# Binding a PD-(D/E)XK nuclease superfamily protein

The target is a PD-(D/E)XK nuclease superfamily protein from Alphaproteobacteria.

Target sequence: MTLDQGKAKNAISSFFKTHKACMKATLAKSTGGKIYELYCLARTLEWLRSTYGVSIRLANGNVVHFKASPGNIDRFRSYFVVAKHGRFFELHTDIQVQTLGASMIGGWIGKSGYHEIDLVLINPRVQNGDMPRHSDVVLGVECKSNAKFEKGIVKQVLGIRRELSLLSQTTTSELDRAFGPPIHLGGCSLEVNADPASLYWLSYIDQSGDNYADSPGFFSIEFKHWQP

Starting minibinder: MIAYIFVNDKSKGRYAAYFVVFSDEDDGETYTLYYYDVAKDELVYLGSASSLEDIKKMALDYAKKHFPDYNVDENSIDVFPEDD

Folding the sequences together gives this model.
């Protein structure tokens, strides 16, 4: 199942208009993979709004300028502030994140000491130009625009989940701690078996990906079939 | 009412400081400013004023005093009100 790029572009444009930004030029230059990533960005921000009642603001005004390649935090590029109750986080695209393993060893970060994550919601304590640590990430999202979902994707997300957090007893998510429980769950918290208690999910186009959700779900990996 | 103030050194693309503003509706026009120490996850009371413009000046003055390596002025202030 391939991405309906027309519908994705329309959804992206509508979302960014609510933040007083025009996406026409950006979308005209974007690959299908980047279009899906931006669609998932919009869907993730809408999920945060509907789930926690957060306020959302596009940083750096109405001119969008996303990162061209994965890297460290770059606040000269477009990102979103997500805020409630006097607390806030920042949603950035295409960010390299220092692994839990690298943080435990210390010292110089080699090629095995970080992973590229498509969307990250981070603690604002991360300095501009720095690589966030696993513990600075409160939500990570992988965006897979593959027309066919392959099991190799599951191996990747299982690995990244473990590089963000230790397996632990079930606990309240970091987002619940900051913003209160989800507004539509009758006061029930979102819980994870991870320390740090970050949320992590995989977004994919091919519905057959649903067939792989059971076992990764045990490890606090959410599967989201997101298609326009 | 809650609002967030970001004091941004635009030449560096970095925030010098973050603040949270509360509005006290009982007085009608009292705004209370806190510095948000992101490293400690603490709100530090700085003072109150009767106008948002005075609050912005307080935030800018705090940023200049405590983060002098940043180049900030009145154009560095970005106010983000929380939606209800």

All structures and changes in binding described here are computed, not measured.

## The binder's strands and loops

Round 1. Consider the binder mutations Y4L, V20T and V79A. Do they raise, lower, or preserve binding to the target?

Prediction: They lower it, so the starting design remains the template, the best design so far. Originally, binder Y4 rests on target A83 and G86 and hydrogen-bonds to the G86 backbone. Binder V20 also touches G86, while V79 makes a backbone hydrogen bond to target R57. The variant cannot be placed reliably, and no single mutation can be blamed.

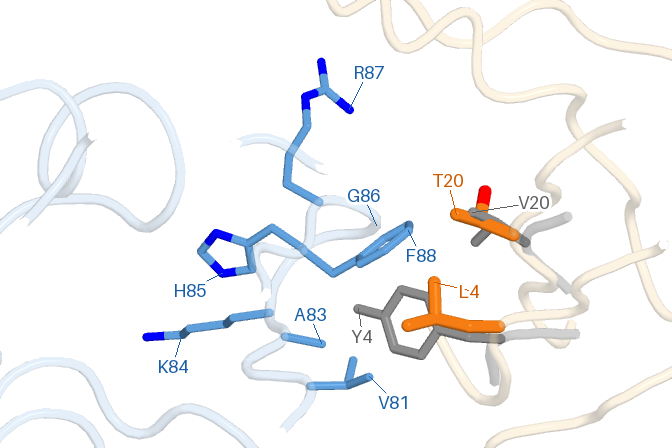
Y4L and V20T near target A83, G86 and F88, with old side chains gray, new ones orange and target residues blue. The close-ups each come from a single predicted structure, whose polar contacts are dashed; the text counts only contacts that most of the models share.

Round 2. Suppose Y15G, F80N and E82M were present. Would this become a poorer binder?

Prediction: Yes, a much poorer one, with no dependable binding position. The template's Y15 contacts target R75 and Y79, its F80 covers target S55, I56, R57 and V81, and its E82 contacts target K84 and the H85 backbone. Removing two aromatic rings and a hydrogen-bond acceptor together probably costs too much contact.

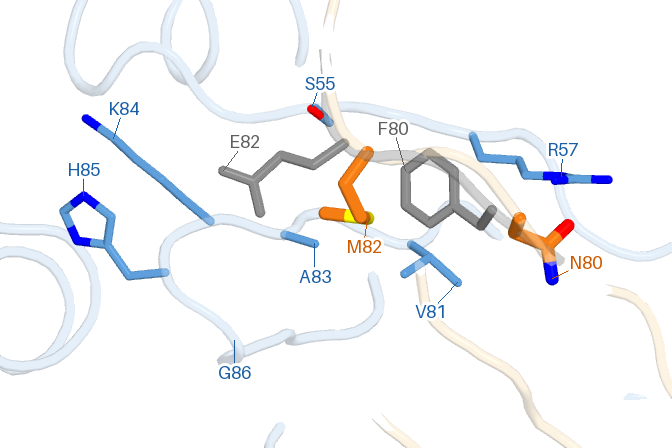
E82M and F80N laid onto the earlier pose, near target S55, R57, K84 and H85.

Round 3. Evaluate F6V, Y18N and V38M: better binder, worse binder, or equivalent?

Prediction: A far worse binder. In the template, F6 and Y18 both lie against target F88, F6 also reaches target V81, and V38 meets target R125. The variant's placement is uncertain, but smaller side chains at 6 and 18 may leave the F88 ring poorly covered.

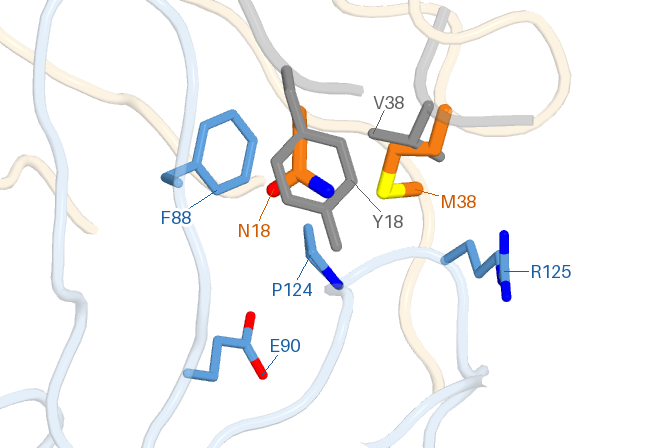
Y18N and V38M near target F88, P124 and R125.

Round 4. If the binder carried Y4M alone, would its binding get stronger?

Prediction: No, it would weaken greatly, and no trustworthy pose emerges. Methionine is hydrophobic but has neither tyrosine's flat ring nor its hydroxyl. The target's A83–G86 turn therefore seems to need the ring, the hydrogen bond, or both.

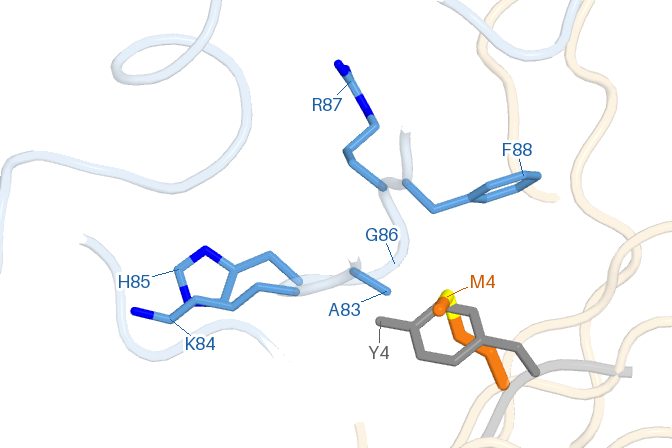
Y4M beside target A83, H85 and G86.

Round 5. Relative to the template, is the F19Y, F80M, D84N variant a tighter or a looser binder?

Prediction: Tighter, and it becomes the template. Binder M80 keeps phenylalanine's contacts with target S55, I56 and R57 but lets go of V81. Binder Y19 newly grazes target F88, while position 84 has no lasting contact before or after. Elsewhere, binder Y4 gains a hydrogen bond to the target's H85 backbone and stops packing against G86. Flexible methionine may suit the target strand, though the three mutations share the credit.

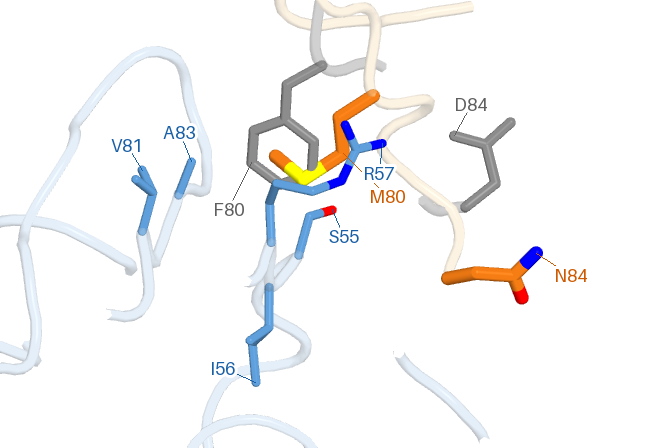
F80M and D84N, with target S55, I56, R57 and V81.

Round 6. Classify the effect of Y4L, V79W and M80V on affinity: enhancing, neutral, or detrimental?

Prediction: Strongly detrimental, leaving no credible pose. Leucine cannot reproduce binder Y4's hydrogen bond to target H85, and valine has less reach than M80 across target S55–R57. Tryptophan adds bulk where the binder's backbone bonds to R57. Given round 4, losing Y4 could be explanation enough.

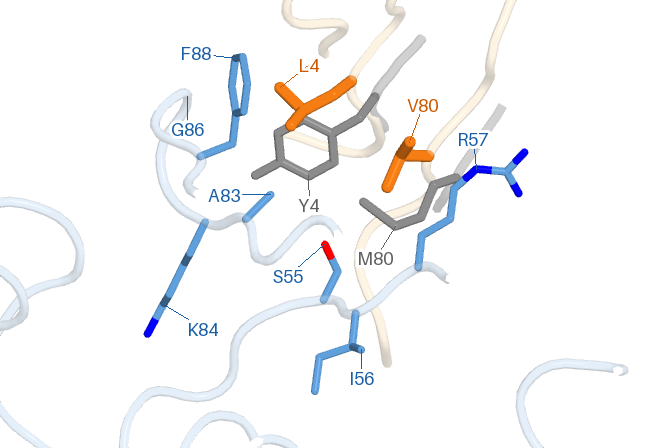
Y4L and M80V near target S55, R57, A83 and G86.

## Charged contacts and the interface rim

Round 7. Consider D41A. Does it raise, lower, or preserve binding?

Prediction: It lowers it sharply. Binder D41, on the fourth strand, forms a salt bridge with target R87. Alanine has no charge to offer, and the complex can no longer be modelled with confidence, suggesting that this pair helps anchor the binder.

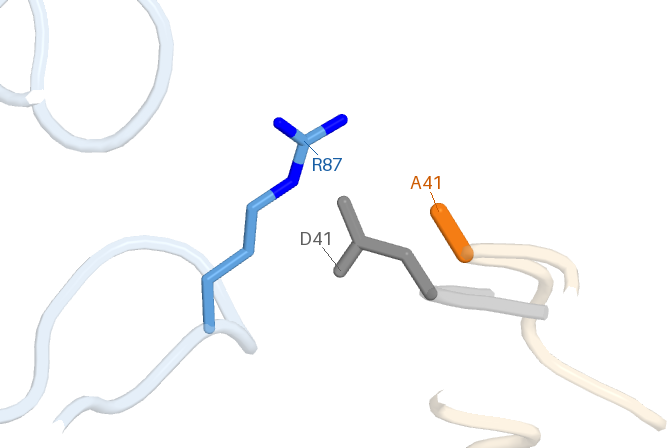
D41A opposite target R87.

Round 8. Suppose P81I were present. Would this become a poorer binder?

Prediction: No, a much better one, and the new template. Both residues only brush target S55, so direct contact does not explain the gain. Proline lacks a backbone NH and restricts a strand's shape, whereas isoleucine favors strands and may steady the binder's fifth one. Other contacts rearrange: binder G13 and R14 gain hydrogen bonds to target N128 and Q127, while Y4 trades its H85 bond for packing against target G86.

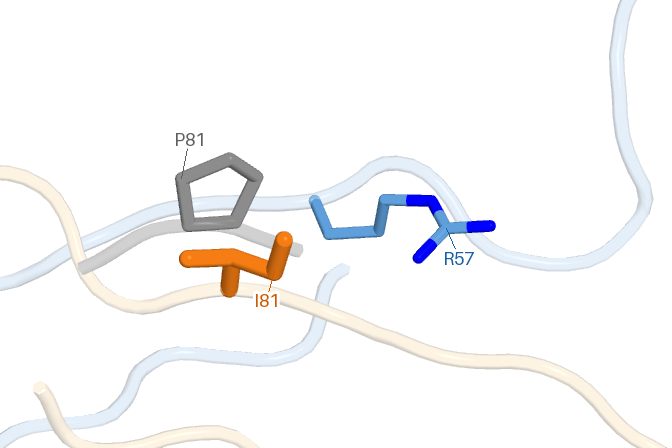
P81I, with target R57.

Round 9. Evaluate I2A, G13A and D78E: better binder, worse binder, or equivalent?

Prediction: A better binder, and all three carry forward in the template. Binder A13 nestles against target R75 and F76, where glycine instead made a backbone bond to target N128. Binder E78 keeps aspartate's salt bridge to target R57, and A2 gives up isoleucine's contact with target H85. Binder Y15 also replaces Y18 against target F88. The added methyl at 13 may help, but its effect is not isolated.

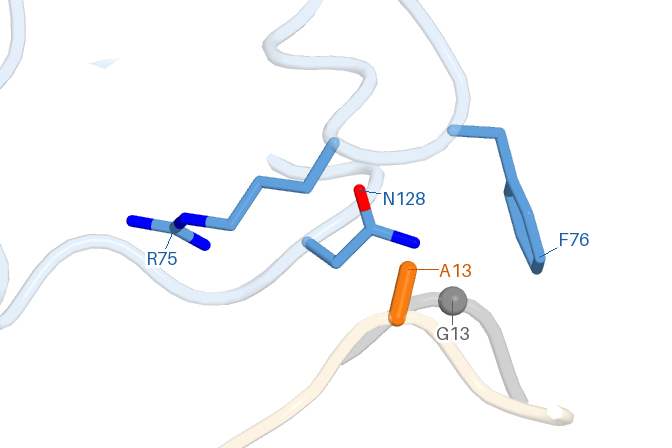
G13A near target R75, F76 and N128.

Round 10. If the binder carried Y36E, would its binding get stronger?

Prediction: No, it would weaken instead. Binder Y36, on the third strand, lies across target R87 and F88. Glutamate touches only F88 and forms no salt bridge with the arginine. A broad ring apparently serves this spot better than a negative charge.

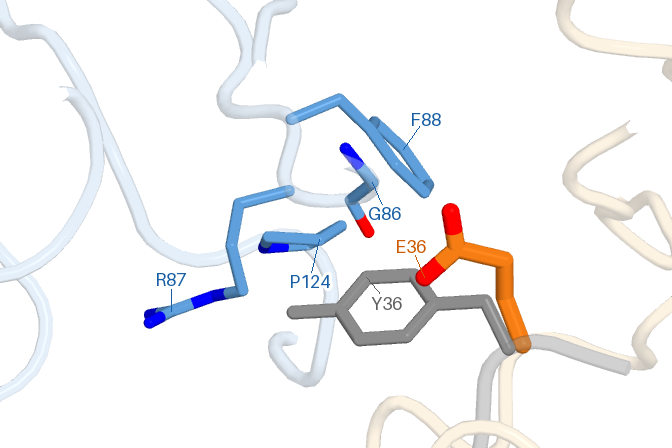
Y36E beside target R87 and F88.

Round 11. Relative to the template, is the K12L, E78Y, E82M variant tighter or looser?

Prediction: Much looser, and the binder shifts. Y78 loses the salt bridge to target R57, and M82 exchanges a hydrogen bond to the target's H85 backbone for contact with S55. Binder position 12 only skims the target either way. Losing the two polar links is a plausible cause.

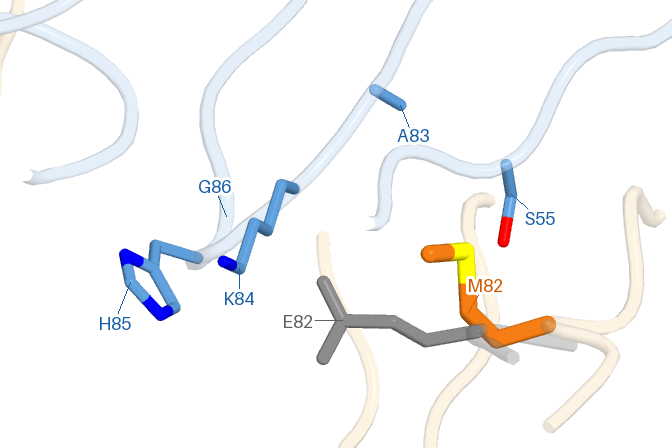
E82M near target S55, K84 and H85.

Round 12. Classify the effect of A13W, Y36Q and D41E: enhancing, neutral, or detrimental?

Prediction: Strongly detrimental. Binder W13 keeps target F76 but loses R75, and Q36 keeps target F88 but loses R87. The longer E41 leaves R87 for target N123 and R125. R87 thus loses both partners, which may matter more than retaining the negative charge at 41.

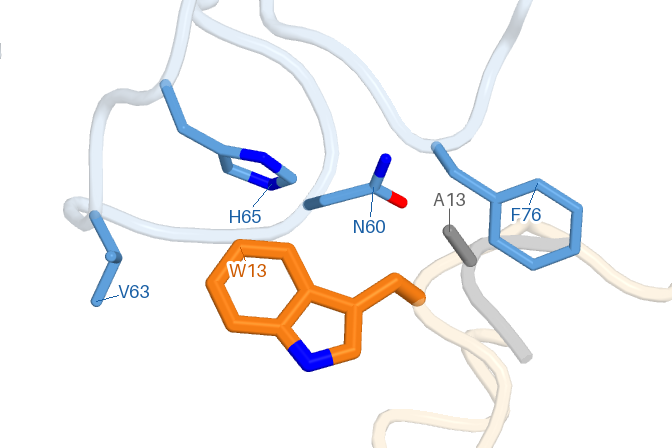
A13W, with the old binder laid onto the new pose, near target N60, H65 and F76.

Round 13. Consider K12R, M80Y and E82R. Do they raise, lower, or preserve binding?

Prediction: They lower it greatly, and the binder docks differently. Y80 abandons target S55–R57 for R125. Binder R82 leaves target H85 and pairs with E90, but sits close to the like-charged R75. Binder R12 grazes target R177 and G180 rather than F76 and N128. The new contacts seem a poor substitute for the old arrangement.

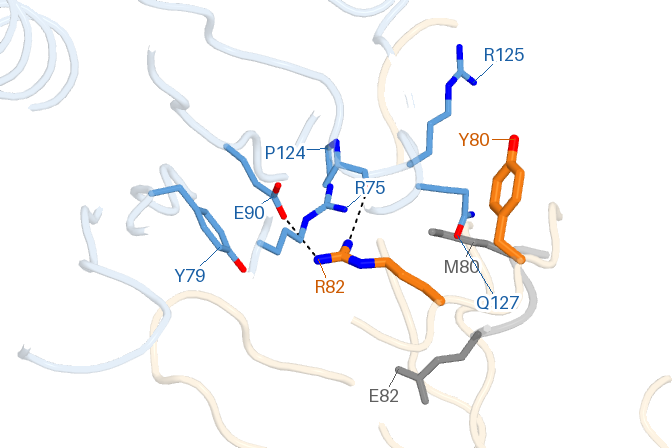
E82R and M80Y, with the old binder laid onto the new pose, near target R75, E90 and R125.

## Around target R57 and F88

Round 14. Suppose A13G, V38F and M80F were present. Would this become a poorer binder?

Prediction: Yes, a poorer one. Binder G13 makes only glancing contact with target R75 and F76, where alanine sat snugly. Binder F38 meets the same target residues as valine (F88, P124 and R125), and F80 the same as methionine. The larger rings gain no partners, so the lost methyl may contribute, though a poorer fit of either ring is also possible.

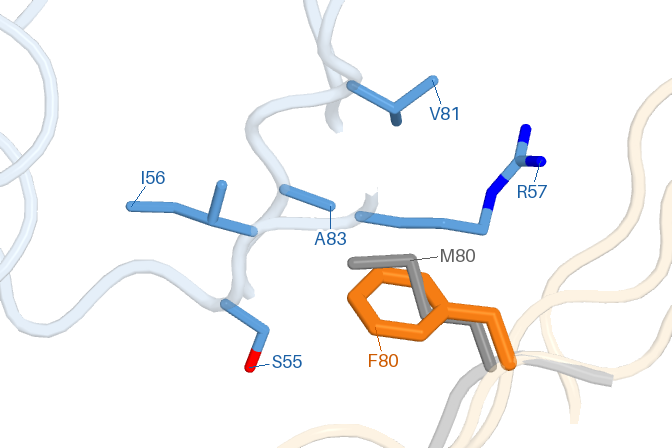
M80F against target S55, I56 and R57.

Round 15. Evaluate F6Y: better binder, worse binder, or equivalent?

Prediction: A worse binder. Y6 retains target R57 and F88 and adds V81, and binder N8 gains a hydrogen bond to R57. However, binder Y4, Y15 and Y36 lose their packing against target G86, F88 and R87, respectively. The extra hydroxyl may nudge the interface out of its best fit.

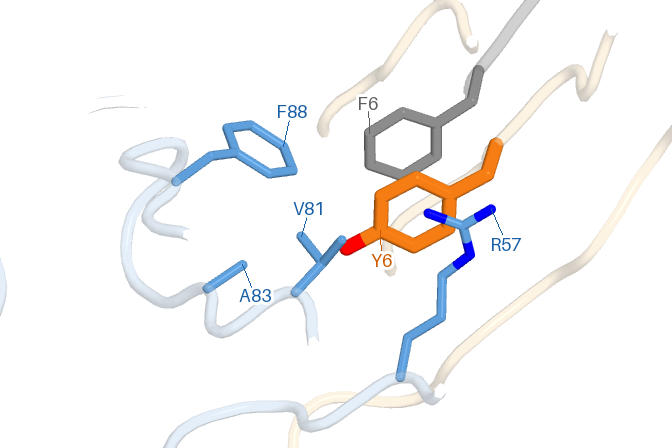
F6Y among target R57, V81 and F88.

Round 16. If the binder carried Y4R, F6H and Y36E, would its binding get stronger?

Prediction: No, it would weaken drastically, with no reliable placement. The template's Y4 hydrogen-bonds to the backbone of target K84, H85 and G86, while its F6 and Y36 both contact target F88. Making all three positions charged or more polar probably dismantles the central packing, consistent with rounds 4 and 10.

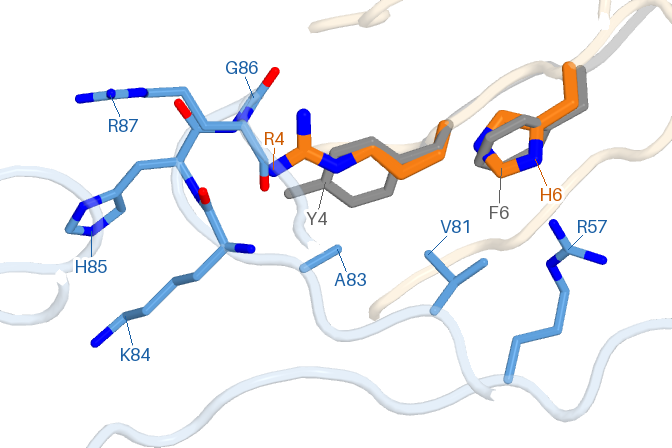
Y4R and F6H laid onto the earlier pose, near target R57, A83 and G86.

Round 17. Relative to the template, is the E78V variant tighter or looser?

Prediction: Much looser. Binder V78 still touches target R57 but cannot form a salt bridge, and binder F6 loses R57 too. A new contact between binder M80 and target V81 does not compensate. R57 appears to need an acidic partner.

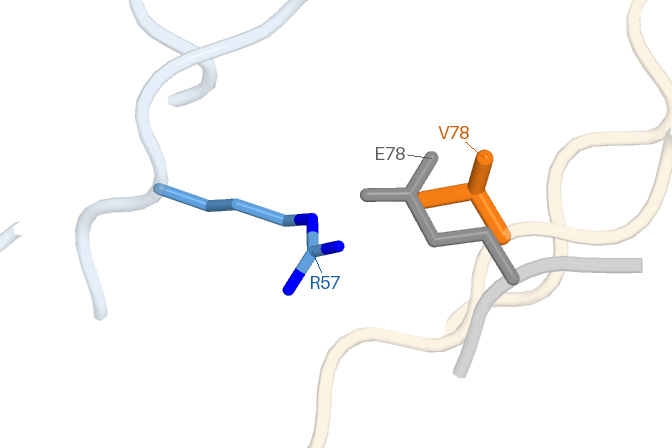
E78V beside target R57.

## What the target wants

The best design is the round 9 template, predicted to bind far better than the start. It carries I2A, G13A, F19Y, D78E, F80M, P81I and D84N.

Final sequence: MAAYIFVNDKSKARYAAYYVVFSDEDDGETYTLYYYDVAKDELVYLGSASSLEDIKKMALDYAKKHFPDYNVDENSIEVMIEDN

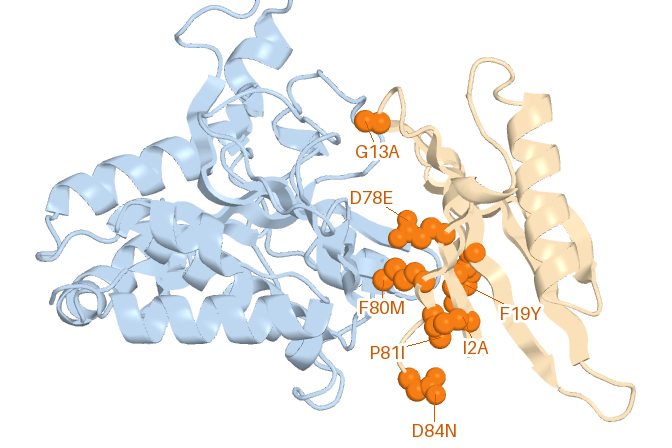
The final complex, with the target pale blue, the binder pale orange and side chains that differ from the start as orange spheres.

The predictions favor an aromatic center on the binder: tyrosine at 4 for the target's A83–G86 turn, phenylalanine at 6 against target R57 and F88, and tyrosine at 36 across target R87 and F88. They also favor two acids, binder D41 for target R87 and binder E78 (or the original aspartate) for target R57. Isoleucine is preferred to proline at binder 81, probably for strand shape.

Support is less direct for binder A13 against target R75 and F76, M80 along target S55–R57, and E82 at the target's H85 backbone, because these change only in combinations.

The predictions argue against removing either salt bridge, replacing the central aromatics, or adding a hydroxyl at binder position 6, even when the change creates new contacts.